Side-chain replacements in a minibinder

The target is an AMP-binding enzyme C-terminal domain-containing protein from Nonomuraea.

Target sequence: MVIQLTMRQAHGLPLPASPVDGIRIMALLPAGWHKDLAQATGAIVIRVRPDEPLTSAQVGERVREILASPEVDRWELVGCHRLVTRNAREDDR

Starting binder sequence: SPRDNVRPYLRFGRFLERIRAEMIRKAREGGRAVLEEYERFLESMIRELEELEREIKAAGASEEALRLIRELIRMAKANLRLVRRMKRQ

Predicted complex (target, then binder):
Amino acid sequence: MVIQLTMRQAHGLPLPASPVDGIRIMALLPAGWHKDLAQATGAIVIRVRPDEPLTSAQVGERVREILASPEVDRWELVGCHRLVTRNAREDDR
Amino acid sequence: SPRDNVRPYLRFGRFLERIRAEMIRKAREGGRAVLEEYERFLESMIRELEELEREIKAAGASEEALRLIRELIRMAKANLRLVRRMKRQ
Repeated sequence: MVIQLTMRQAHGLPLPASPVDGIRIMALLPAGWHKDLAQATGAIVIRVRPDEPLTSAQVGERVREILASPEVDRWELVGCHRLVTRNAREDDR
Repeated sequence: SPRDNVRPYLRFGRFLERIRAEMIRKAREGGRAVLEEYERFLESMIRELEELEREIKAAGASEEALRLIRELIRMAKANLRLVRRMKRQ
């Protein structure tokens, strides 16, 4: 199960998002989650596969708590939803 | 533990590889304005990566983490040189 996290800078900030914050966010996410940085221009998009059975709502709650950290608290989670991994097959490895 | 967390640097390296490929493709299709955007983006990224390197070094990051962030800086600088070269053509 892959969950896509979409994060945007809190409203009112004049500068473009720093892609290096993608590193900081990935470092704060649970170590056992598989993570892939999909986008860091404007919004930060990270795809995760948790190492335990969590719903997308539970993942979102964990991520919001992590984004309260001072290093990354300028980022707000605006999307948290399950992805289909491939169009051709259900489990394409 | 932060020292166990070298994977974010590896993932960012893959992101930089994708950015390089995208720059080459868009240079053939788009134009100078796209290249100028990538140039400014890479310049900002390099400054922030260098700042992050100093931060994690001061925080006692492992030699592996330091080696990886230095590699990211080298990759970003190589991408910047590429975009500058493409702008001159």

Every structure and binding effect described here is a computational prediction, not a measurement.

What happens if the binder takes L to M at position 52 and E to Y at position 55, both in its second helix?

Prediction: The mutant is expected to be a far weaker binder. L52 touches the target's V20 and I23, and E55 forms a salt bridge with its R24, which tyrosine cannot reproduce. No reliable pose emerges, and neither replacement can be blamed alone.

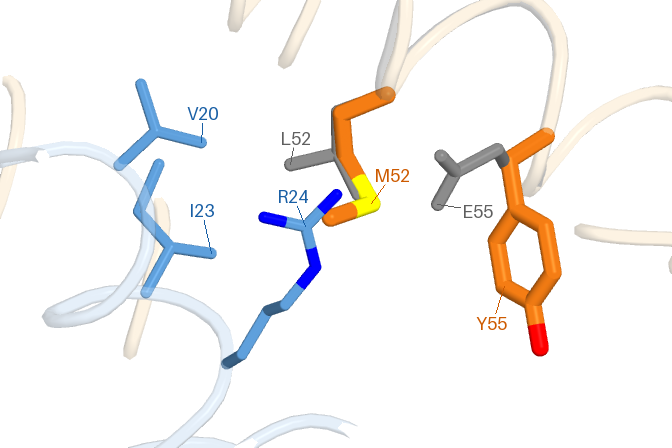
L to M at 52 and E to Y at 55 are overlaid on the earlier pose, with old side chains gray, new ones orange and target V20, I23 and R24 blue. Here and below, any dashes link polar atoms that lie close in one sampled model; the text goes by what most predictions agree on, which may be fewer bonds.

What about F to Y at position 41, in the same helix?

Prediction: Modelled binding is weaker. F41 rests against the target's P19 and T41. With the added hydroxyl the binder cannot be placed with confidence, so contacts offer no explanation.

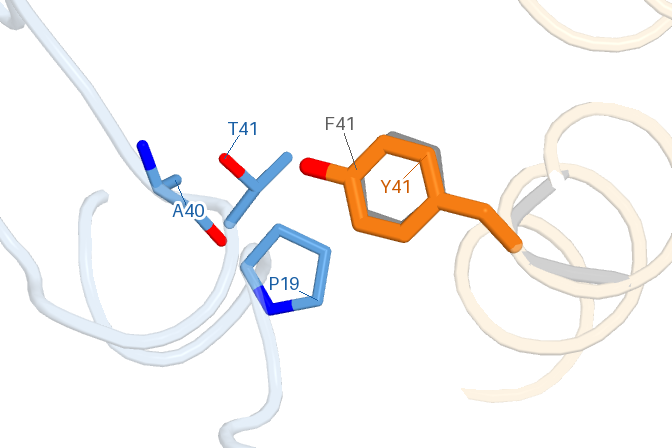
F to Y at 41 is overlaid on the earlier pose beside target P19, A40 and T41.

How does R to E at position 7, in the first helix, fare?

Prediction: It comes out far ahead and becomes the parent sequence for what follows. R7 has no lasting contact, whereas E7 grazes target K35, and binder R18 gains a salt bridge to target D36. A negative charge probably suits the lysine's neighbourhood better than a positive one.

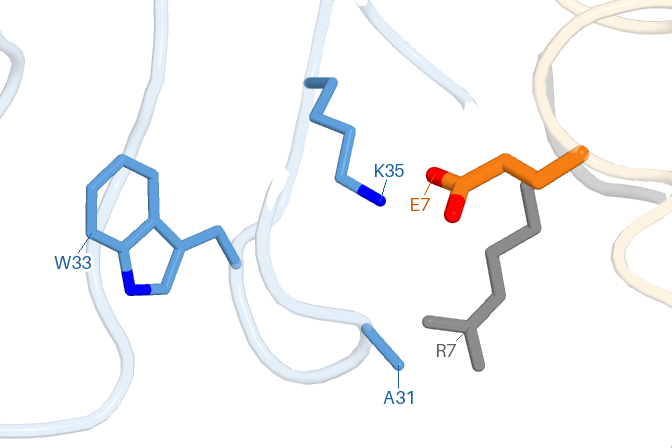
R to E at 7 appears with target A31, W33 and K35.

What follows from Y to V at position 9?

Prediction: The mutant is predicted to bind far worse. Y9 leans on I23 in the target's helix, and with valine there is no dependable pose. The short, branched side chain may reach less well or favor the binder's helix less.

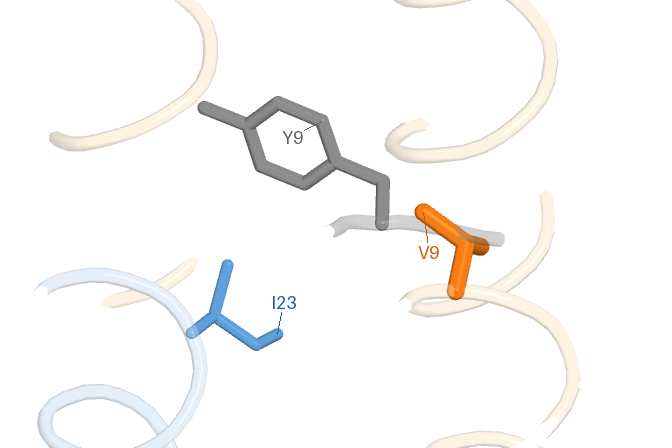
Y to V at 9 appears with target I23.

Suppose F to Y at position 41 comes together with S to N at position 44?

Prediction: The modelled interface improves, and both replacements join the parent sequence. Y41 keeps target P19 and T41, adds A17 and A40, and hydrogen-bonds to the A40 backbone. Unlike S44, which has no stable partner, N44 bonds to the target's A17 backbone. Binder F12 loses target V20.

Loops often leave backbone groups free for such bonds. Still, Y41 alone falls behind in an earlier parent, so its value seems to depend on context.

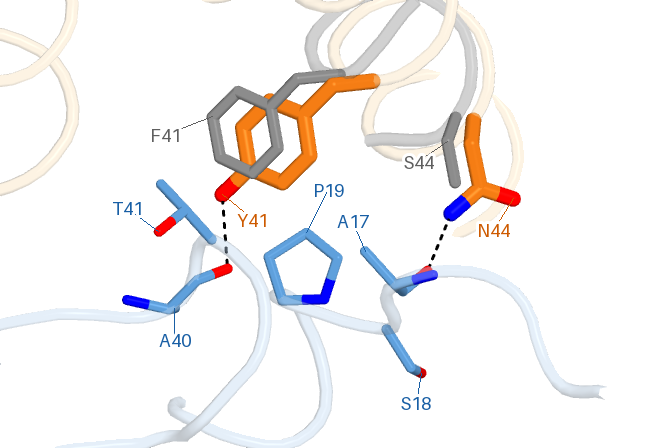
F to Y at 41 and S to N at 44 appear with target A17, P19, A40 and T41.

What does P to Q at position 8 do?

Prediction: Computed binding is much weaker. P8 nestles against the target's I23, M26 and A27, while the mutant finds no convincing pose. A flexible, polar glutamine plausibly fits this nonpolar patch poorly.

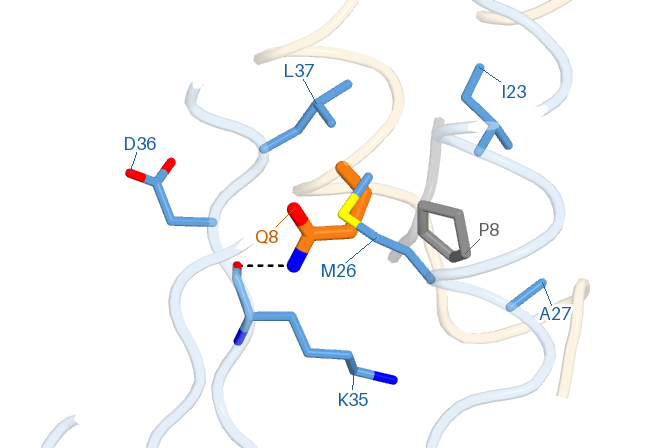
P to Q at 8 appears with target I23, M26 and A27.

And R to A at position 11?

Prediction: The mutant is expected to be a stronger binder and becomes the parent sequence. R11 touches target M26, H34 and K35, hydrogen-bonding to H34 and the K35 backbone. A11 keeps only M26, and binder P2 loses target A27. However, the binder's E7 and R14 now bond to that backbone, and R14 forms a salt bridge with target D36. Removing a long side chain may let its neighbours reach the strand.

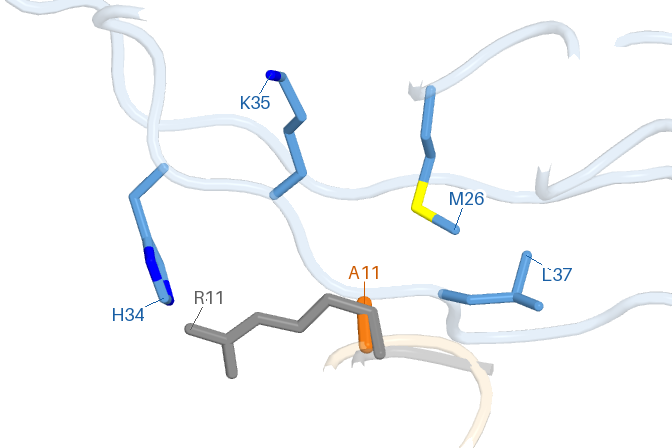
R to A at 11 appears with target M26, H34, K35 and L37.

Where do E to A at position 7 and F to E at position 12 lead?

Prediction: The modelled interface deteriorates sharply. A7 gives up the salt bridge and backbone bond to target K35. F12 covers target P19, V20, I23 and L37, whereas E12 keeps only V20 and bonds to S18. The pose shifts, bringing binder E48 near the like-charged target D21. Either replacement could contribute.

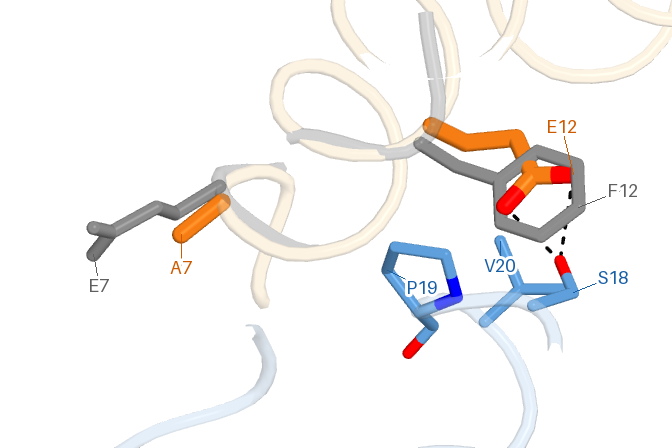
E to A at 7 and F to E at 12 appear with target S18, P19 and V20, the old binder overlaid on the new pose.

What of F to G at position 15 with E to D at position 48?

Prediction: This pair comes out far behind. F15 lies across target L37, Q39 and A40, while glycine, which also tends to loosen helices, merely brushes L37. E48 touches target S18 and V20; D48 keeps V20 and hydrogen-bonds to S18. Binder N44 loses its bond to target A17. This mutant alone cannot apportion the loss.

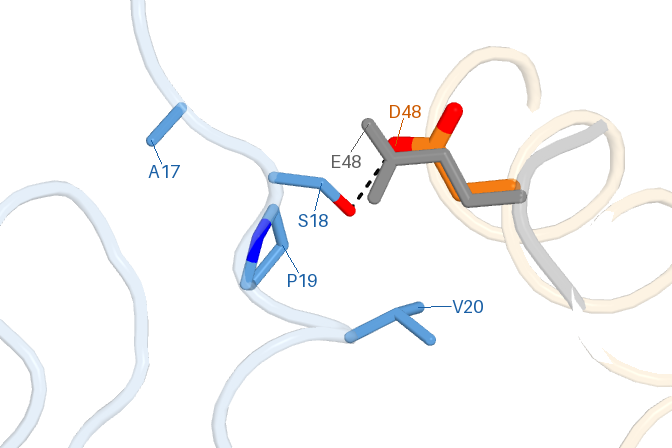
E to D at 48 appears with target A17, S18, P19 and V20.

How does the binder respond to F to Y at position 12?

Prediction: It is predicted to bind worse. Y12 retains target P19, V20, I23 and L37 and adds a bond to the P19 backbone, but binder L52 loses target V20. Fitting a hydroxyl into this nonpolar site may cost more than the bond returns.

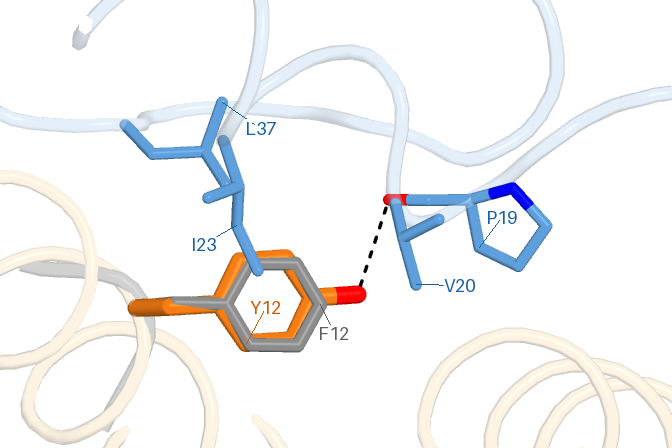
F to Y at 12 appears with target P19, V20, I23 and L37.

What if A to E at position 11 accompanies E to Y at position 55?

Prediction: Modelled binding is far weaker, with no trustworthy pose. A charge replaces the methyl group beside target M26, and the partner charge for target R24 disappears. Both mutants carrying Y55 fare badly, though neither isolates it.

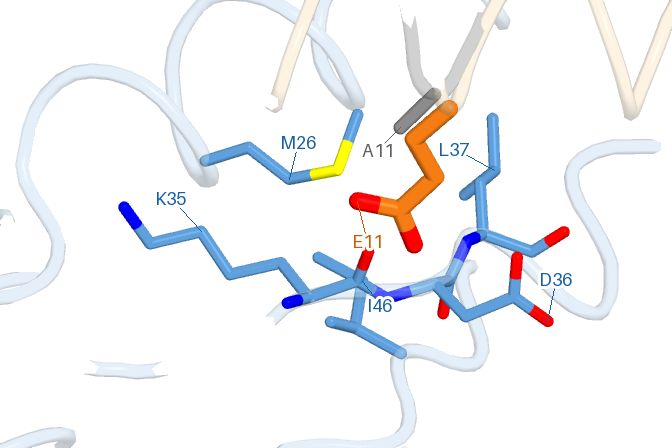
A to E at 11 is overlaid on the earlier pose beside target M26, K35, D36 and L37.

What does E to D at position 48 do by itself?

Prediction: Computed binding is about the same, and the parent sequence stays. D48 again keeps target V20 and bonds to S18, while binder N44 loses target A17. This points to glycine at 15 as the main cause of the earlier pair's decline.

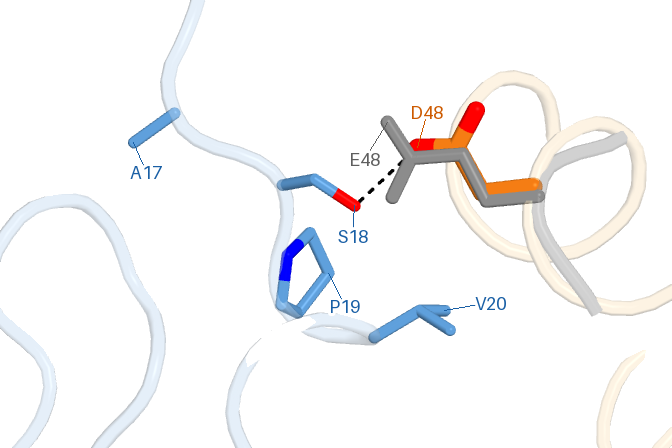
E to D at 48 is shown beside target A17, S18, P19 and V20.

And R to T at position 18, in the first helix?

Prediction: It comes out roughly level and is not carried forward. In this parent R18 only skims target L37 and A38, so little seems lost when threonine makes no persistent contact.

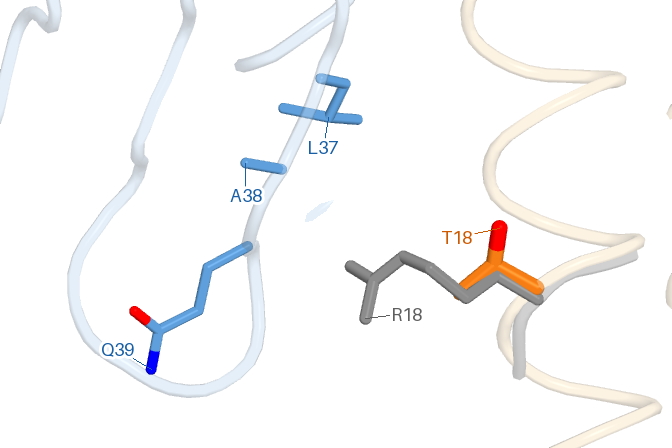
R to T at 18 appears with target L37, A38 and Q39.

What comes of E to N at position 7?

Prediction: The mutant is expected to be a much weaker binder. N7 preserves the backbone bond to target K35 but loses the salt bridge and close packing there. The binder's N44 and L52 also release target A17 and V20, respectively. As with arginine and alanine here, the missing negative charge is a likely factor.

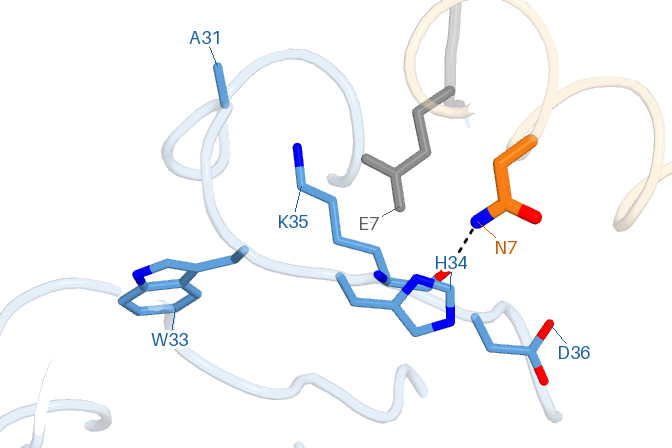
E to N at 7 appears with target H34, K35 and D36.

How do Y to L at position 9 and F to A at position 12 fare together?

Prediction: The modelled interface deteriorates. L9 still meets target I23, but A12 keeps only I23 from the patch that phenylalanine covers. Binder F15 gains target P19 and binder N44 gains target P16, perhaps compensating in part. The contacts suggest the missing ring at 12 matters, without isolating it.

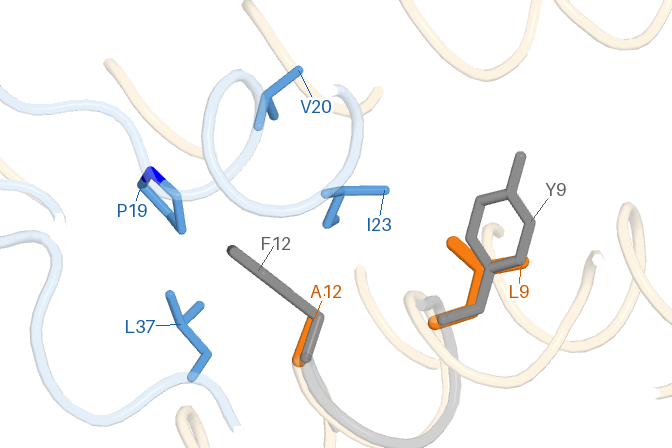
Y to L at 9 and F to A at 12 appear with target P19, V20, I23 and L37.

What about E to V at position 48?

Prediction: The mutant is predicted to bind far worse. Valine keeps target V20 but loses S18. Binder Y41 also slips from target A40 and T41, and binder N44 from target A17. Since aspartate is tolerated, a polar or acidic group near S18 appears to matter more than length.

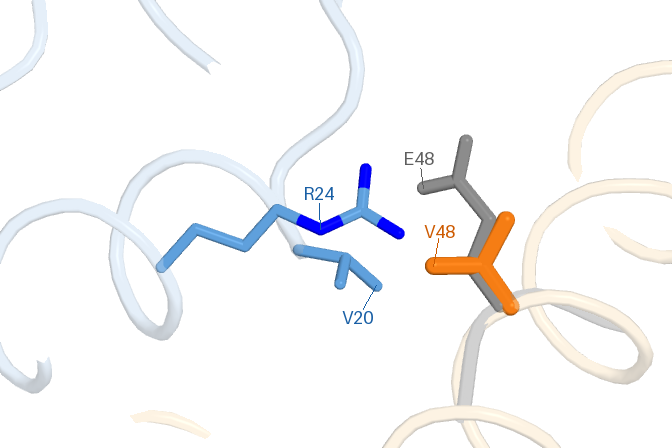
E to V at 48 appears with target V20 and R24, the old binder overlaid on the new pose.

What happens with P to W at position 8?

Prediction: It comes out far behind. The binder adopts a different pose, with W8 against target P19 and I23 and away from proline's partners M26 and A27. Taken with glutamine, this suggests that the site favors a compact residue.

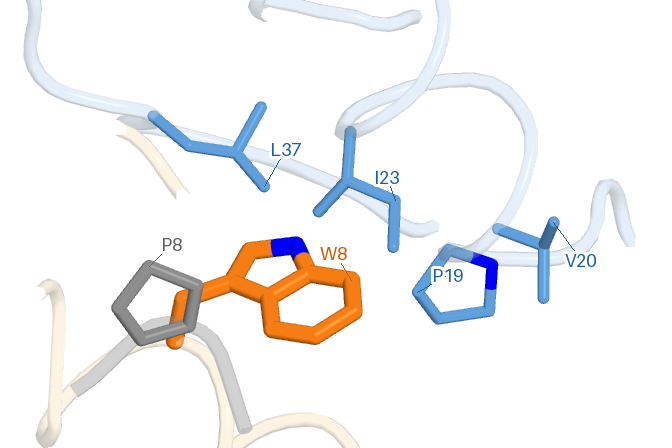
P to W at 8 appears with target P19, V20, I23 and L37, the old binder overlaid on the new pose.

The best design, predicted to bind far better than the start and with a confidently modelled interface, carries R to E at position 7, R to A at position 11, F to Y at position 41 and S to N at position 44.

Final binder sequence: SPRDNVEPYLAFGRFLERIRAEMIRKAREGGRAVLEEYERYLENMIRELEELEREIKAAGASEEALRLIRELIRMAKANLRLVRRMKRQ

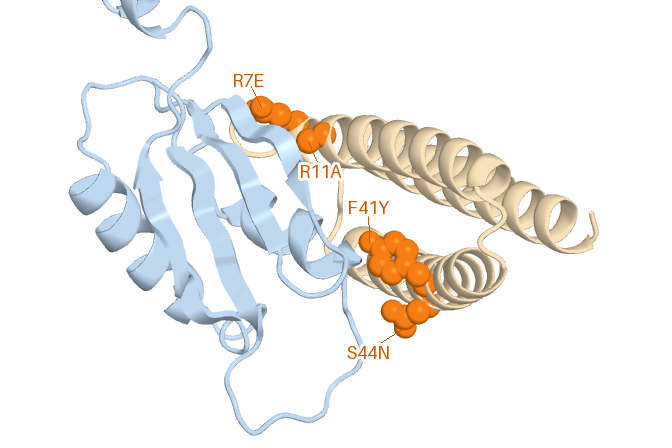
The whole final complex shows the target in pale blue, the binder in pale orange and the side chains that differ from the start as orange spheres.

The predictions favor a binder that covers the target's nonpolar surface around P19, V20, I23, M26 and L37. Its first helix supplies a compact proline at 8, tyrosine at 9, a small alanine at 11 and phenylalanines at 12 and 15. Its second adds nonpolar contacts from M45, L49 and L52, none tested alone.

Around that core, they favor glutamate at 7 for target K35, an acidic residue at 48 beside target S18, and Y41 together with N44 for the target's loop backbone. The binder's R14 and E55 complete the rim by pairing with target D36 and R24. The predictions discourage bulk at 8, valine at 9 or 48, shrinking 12 or 15, adding polarity at 12, and removing the negative charge at 7.